A tryptophan near the N-terminus of the target, a DUF5071 domain-containing protein, is the landmark of this site, lying against two helices of a 70-residue minibinder.

Target sequence: MSQPEWFDWAQSERKVSDYLQEQDPLLFTAICQLLFDCNPMVIPLMTEPQGYAPEVGSILRILPQCQSEDDVREVLHNVFIQWFSAEFAGSPGQYGEAANKLWALWVSQQSE

Starting binder sequence: MEREERVLRFFSRLAEYVPPGTVVRLYFAYEDVDPDDEKAVEASVAFARKAFKGANPDLADAFLELLLNR

Predicted structure:
Amino acid sequence: MSQPEWFDWAQSERKVSDYLQEQDPLLFTAICQLLFDCNPMVIPLMTEPQGYAPEVGSILRILPQCQSEDDVREVLHNVFIQWFSAEFAGSPGQYGEAANKLWALWVSQQSE
Amino acid sequence: MEREERVLRFFSRLAEYVPPGTVVRLYFAYEDVDPDDEKAVEASVAFARKAFKGANPDLADAFLELLLNR
């Protein structure tokens, strides 16, 4: 029956994230790893790369629409605002390193 | 009765203090963090305390209790 909206959203996000990880586990894992290594919020919240699975699920849904590294930076910042709030997500500049690495990874996947 | 209903009520109460994304993020920590992984537990609780901004210190303690007794 009726569940809290936050719970329904959590279930939906988990299902999407799981599906995207299943479709391309190497890409999914690589994005988790680059977020873990870059630590763009500078808060040691995640103790392993897979902790970013919800964020990577959100990123992968939007990433195909990106046409530049700067587009990727905006996507990353907005996804982190969604999950952690603007206060924790910080400024867009904090996502520059992660965006550079993610864009390079994404471009390499397109050329095979 | 149960544990599931009590858990959902706890996280629903958090929505009074933090945005929905943060509620879901804390719920995912509850589902995924190994209670024997002391670093992961400490990191999750530290994030919760910062997110609550001291509005209700009992909530961070209750969250820790849920993580440890999952």

That tryptophan is target Trp6, met by binder helices 1 and 2. Helix 2 also covers target Trp83 and forms salt bridges with target Arg14 and Glu55, while helix 3 rests on target Leu45, Phe84 and Phe88. All structures here are predicted, and all changes in binding are computed rather than measured. The starting binder is the current lead until a mutant outscores it.

## Mutant 1: positions 28 and 32

The binder substitutions Phe28→Ala and Asp32→Gln score far below the current lead. Alanine gives up the ring's contacts with target Ala10, Arg14, Pro54 and Trp83, and neutral glutamine drops the salt bridge to Arg14. Either loss could be responsible.

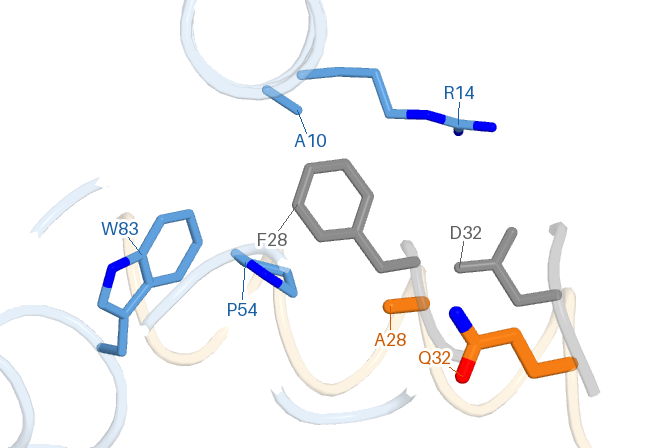
Phe28→Ala and Asp32→Gln near target Ala10, Arg14, Pro54 and Trp83, with old side chains gray, new ones orange and target residues blue. Each close-up shows one of several predicted models, with close polar atoms joined by dashes; the text goes by what most predictions agree on, which may be fewer bonds.

## Mutant 2: positions 8 and 11

Leu8→Ile with Phe11→Arg is predicted to be strongly deleterious. Both original side chains lie against target Trp6, with Leu8 also reaching target Phe7, but the mutant cannot be placed reliably. A charge may suit this aromatic patch poorly.

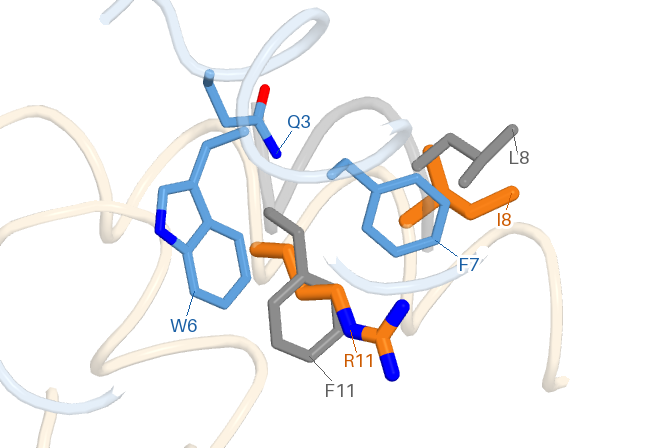
Phe11→Arg and Leu8→Ile beside target Gln3, Trp6 and Phe7.

## Mutant 3: positions 22 and 28

Thr22→Leu with Phe28→Leu outperforms the starting binder in silico and becomes the current lead. Where Thr22 only grazes the target, Leu22 lies against target Phe84 and forms a main-chain hydrogen bond with the backbone of target Trp83.

Leu28 keeps the contacts with target Ala10, Pro54 and Trp83, and its backbone hydrogen-bonds to target Arg14. Binder Tyr27 now reaches Ala10 too. Helix 2 seems to sit more snugly, though neither leucine can be credited alone.

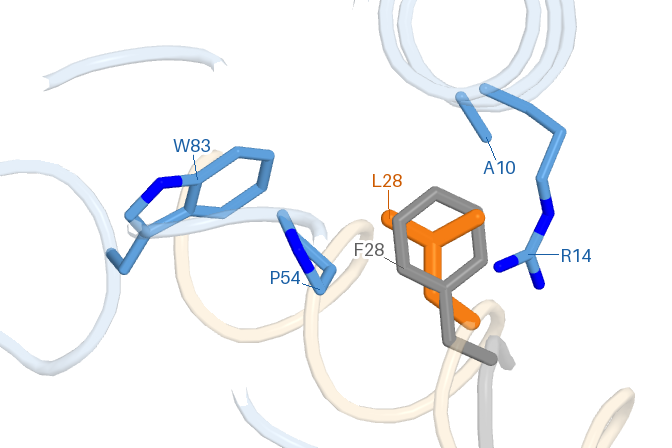
Phe28→Leu among target Ala10, Arg14, Pro54 and Trp83.

## Mutant 4: positions 4, 11 and 67

Glu4→Arg, Phe11→Leu and Leu67→Ile are together expected to hurt badly. No dependable binding mode emerges. Of the original residues, only Phe11 steadily touches the target, at Trp6, so the missing ring is a suspect, although the other substitutions could disturb the binder's fold.

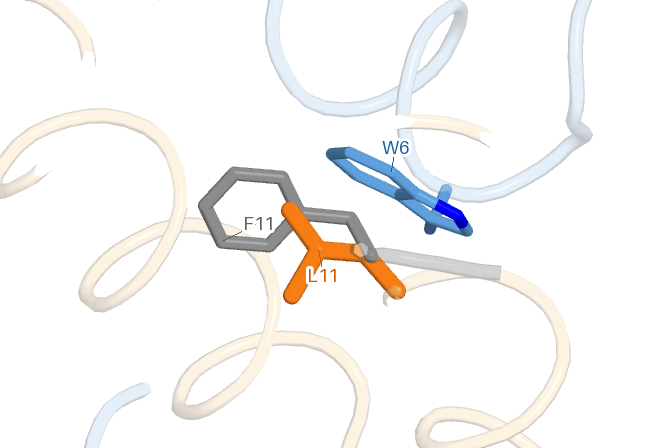
Phe11→Leu next to target Trp6.

## Mutant 5: positions 8, 28 and 51

With Leu8→His, Leu28→Arg and Ala51→Leu, the binder scores far below the current lead. Its placement is uncertain. Arg28 would bring positive charge near target Arg14, His8 polarity to target Trp6 and Phe7, and Leu51 bulk against target Phe88, any of which might be unwelcome.

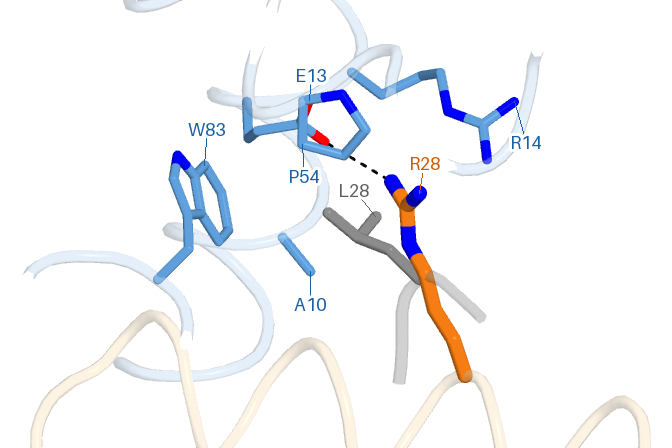
Leu28→Arg with target Ala10, Glu13, Arg14, Pro54 and Trp83.

## Mutant 6: positions 25, 28 and 39

The combination of Arg25→Val, Leu28→Ile and Lys39→Tyr underperforms severely in silico, leaving no trustworthy complex. In the current lead, Arg25 pairs with target Glu55, hydrogen-bonds to the backbone of target Gly51 and lies along target Pro54, Trp83 and Phe84. Valine has neither the charge nor the reach, a plausible but unisolated cause.

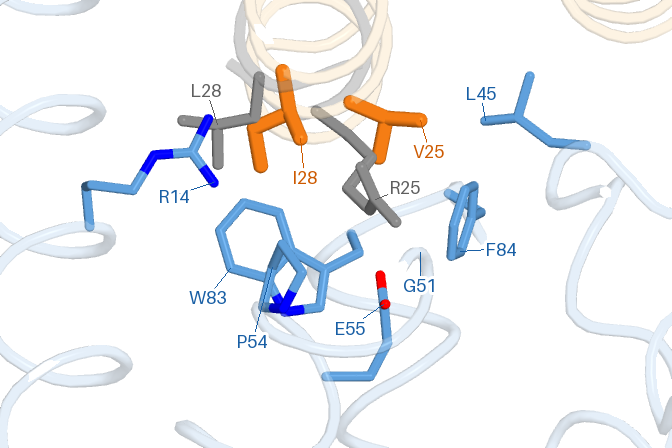
Arg25→Val and Leu28→Ile, laid onto the earlier design's pose, with target Arg14, Gly51, Glu55 and Trp83.

## Mutant 7: positions 11, 43 and 47

Phe11→Met, Ala43→Phe and Phe47→Val are predicted to be highly deleterious as a set. The binder's position is unresolved. It loses one ring from target Trp6 and another from target Leu45, Phe84 and Phe88, and a new ring at the interface's edge apparently cannot compensate.

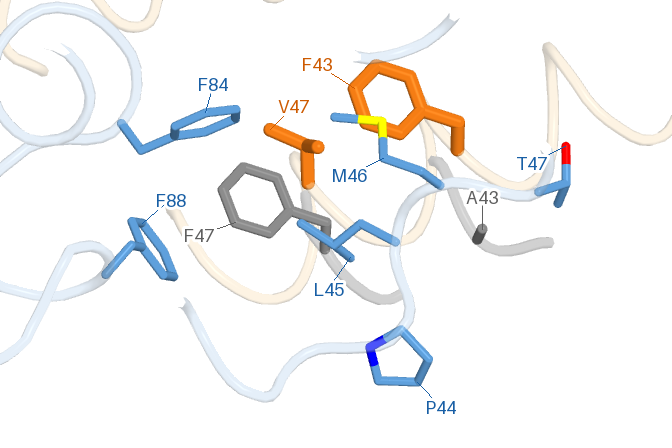
Phe47→Val and Ala43→Phe near target Pro44, Leu45, Thr47, Phe84 and Phe88.

## Mutant 8: positions 43 and 47

Pairing Ala43→Ser with Phe47→Tyr is expected to hurt. Ser43 skims the target as alanine does, and Tyr47 still meets target Leu45, Phe84 and Phe88, so the contacts do not explain the result. The new hydroxyls may be costly to shield from water.

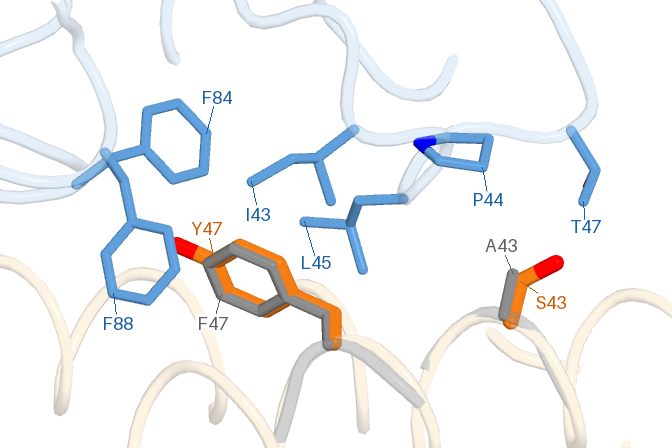
Phe47→Tyr and Ala43→Ser beside target Pro44, Leu45, Phe84 and Phe88.

## Mutant 9: positions 8 and 47

Leu8→Ile plus Phe47→Trp scores below the current lead. Ile8 keeps target Trp6 but trades target Phe7 for Pro4. Trp47 retains target Leu45 and Phe84 but loses Phe88, and binder Lys50 leaves target Ile43. The larger indole may fit this patch less well.

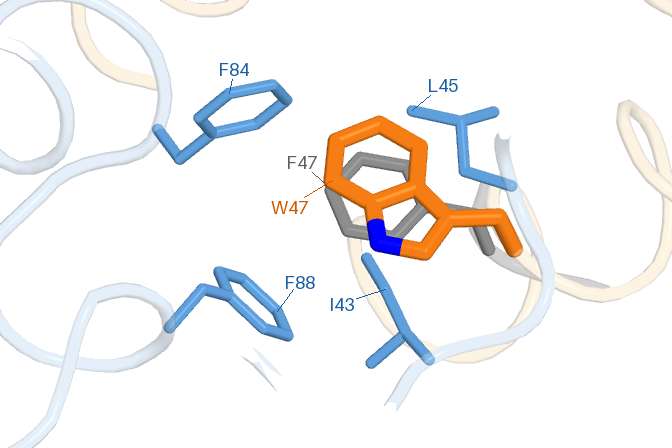
Phe47→Trp among target Ile43, Leu45, Phe84 and Phe88.

## Mutant 10: positions 22, 31 and 51

A binder carrying Leu22→Tyr, Glu31→Asp and Ala51→Thr greatly underperforms in silico. Asp31 still pairs with target Arg14, and Thr51 still meets target Phe88. Tyr22, however, only brushes target Trp83 and Phe84, and the backbone hydrogen bonds from binder positions 22 and 28 disappear, suggesting a poorly seated helix 2.

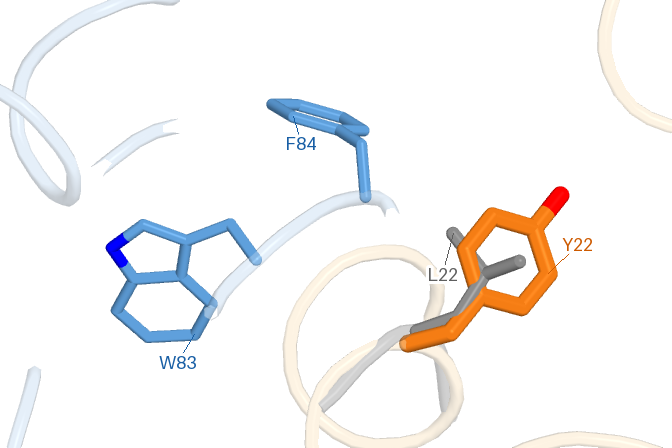
Leu22→Tyr beside target Trp83 and Phe84.

## Mutant 11: positions 32 and 47

Asp32→Ser and Phe47→Gln are expected to hurt substantially. Target Arg14 loses its salt bridge to binder position 32 and its hydrogen bond to binder Leu28. Gln47 touches target Leu45 but no longer Phe84 or Phe88, so both charge pairing and aromatic packing may contribute.

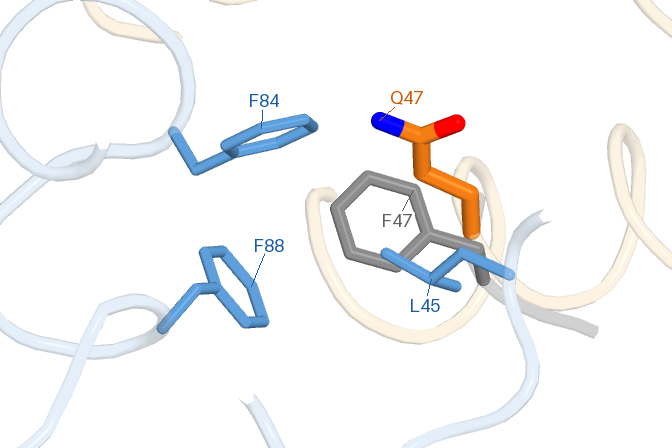
Phe47→Gln with target Leu45, Phe84 and Phe88.

## Mutant 12: positions 11, 22 and 39

Phe11→Pro, Leu22→Phe and Lys39→Thr score far below the current lead. The modelled complex is unreliable. Proline removes the ring facing target Trp6 and probably distorts helix 1, while Phe22 may be too bulky beside target Trp83 and Phe84.

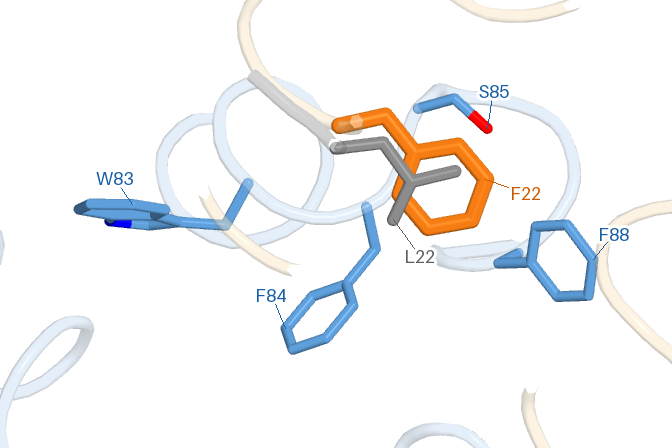
Leu22→Phe near target Trp83, Phe84, Ser85 and Phe88.

## Mutant 13: positions 11, 27 and 31

Together, Phe11→Arg, Tyr27→Thr and Glu31→Pro are predicted to be severely deleterious. With no credible docking, the causes can only be inferred. Rings covering target Trp6, Phe7 and Ala10 are removed, and a helix-breaking proline replaces an acidic partner of target Arg14.

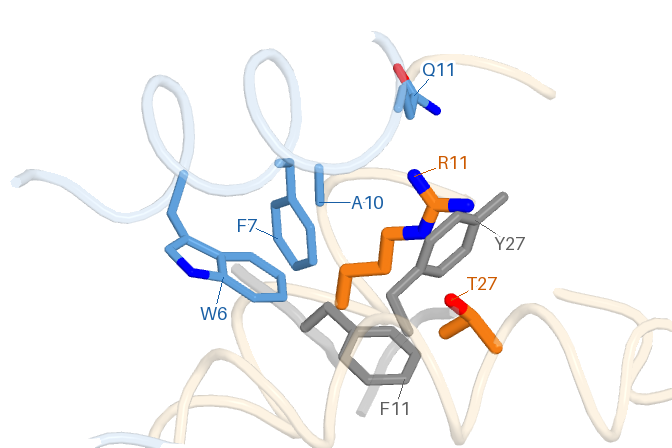
Tyr27→Thr and Phe11→Arg with target Trp6, Phe7, Ala10 and Gln11.

## Mutant 14: positions 8, 11 and 31

The set Leu8→Ile, Phe11→Tyr and Glu31→Asp underperforms in silico. Tyr11 stays on target Trp6, while Ile8 leaves it for target Pro4 and keeps Phe7. Target Arg14 loses its salt bridges to binder positions 31 and 32 and its hydrogen bond to binder Leu28. These losses may outweigh new contacts with target Gln11, Ile43 and Leu45.

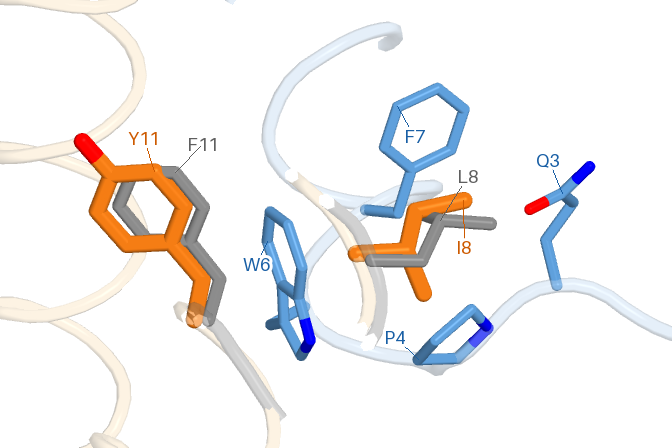
Leu8→Ile and Phe11→Tyr beside target Gln3, Pro4, Trp6 and Phe7.

## Mutant 15: positions 8, 12 and 44

Leu8→Ile, Ser12→Asn and Ser44→Ile are expected to help, and all enter the current lead. Ile8 meets target Pro4 and Trp6, and Asn12 preserves the hydrogen bond to Trp6. Ile44 settles against target Leu45, which serine hardly reaches.

Binder Ala43 also closes on Leu45, and target Ile43 gains binder Phe47 as a neighbor in place of Lys50. Fuller nonpolar cover of this target loop is a reasonable explanation, though no substitution is tested alone.

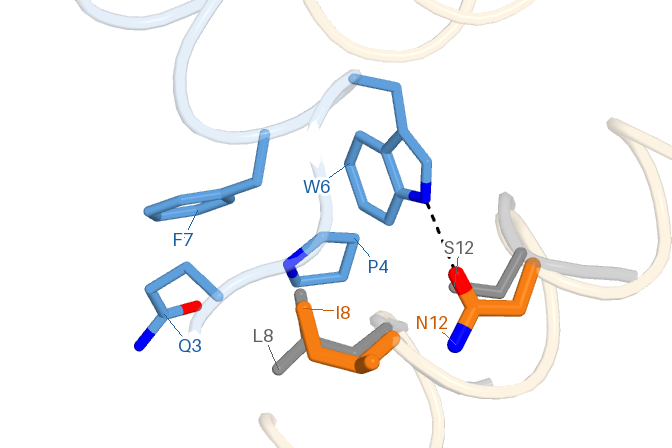
Leu8→Ile and Ser12→Asn beside target Gln3, Pro4, Trp6 and Phe7.

## Mutant 16: positions 12, 51 and 69

Asn12→Thr, Ala51→Val and Asn69→Ala are predicted to be roughly neutral and are not kept. Thr12 still hydrogen-bonds to target Trp6, Val51 still meets target Phe88, and position 69 makes no lasting contact. Binder Leu22 gains Phe88 while binder Leu28 loses its bond to target Arg14, perhaps an even trade.

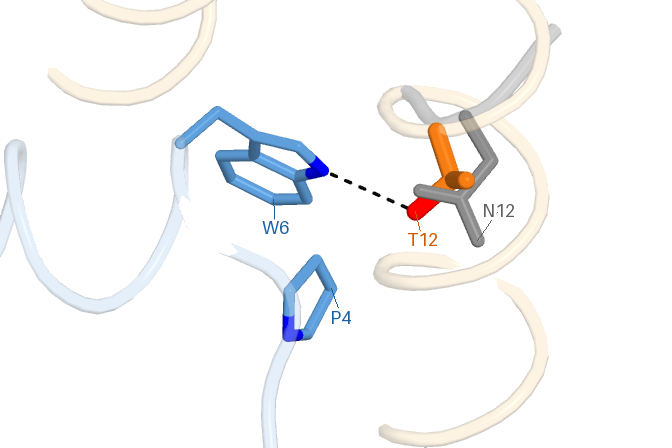
Asn12→Thr near target Pro4 and Trp6.

## What the target asks of a binder

The best design is mutant 15, which scores far above the start and carries Leu8→Ile, Ser12→Asn, Thr22→Leu, Phe28→Leu and Ser44→Ile.

Final sequence: MEREERVIRFFNRLAEYVPPGLVVRLYLAYEDVDPDDEKAVEAIVAFARKAFKGANPDLADAFLELLLNR

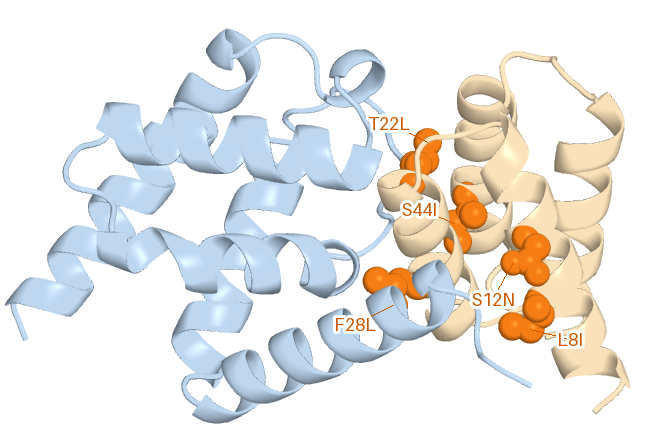
The final complex, with the target pale blue, the binder pale orange and side chains that differ from the start as orange spheres.

Because substitutions always come in groups, each preference is an inference. Around target Trp6, the predictions favor nonpolar cover from binder Ile8, Phe11, Val23, Val24 and Tyr27, with a small hydrogen-bonding residue at 12. Near target Trp83, they favor leucines at binder positions 22 and 28, along with Arg25 facing target Glu55, and Glu31 and Asp32 facing target Arg14. On helix 3, they favor Ile44 against target Leu45, and Phe47 spanning target Ile43, Leu45, Phe84 and Phe88.

They disfavor mutants that lose the ring at binder position 11, put an aromatic residue at 22, put alanine or arginine at 28, remove the charges facing target Arg14 or Glu55, or place proline within a helix. Every tested replacement of binder Phe47, whether smaller, larger or more polar, belongs to a mutant with weaker predicted binding.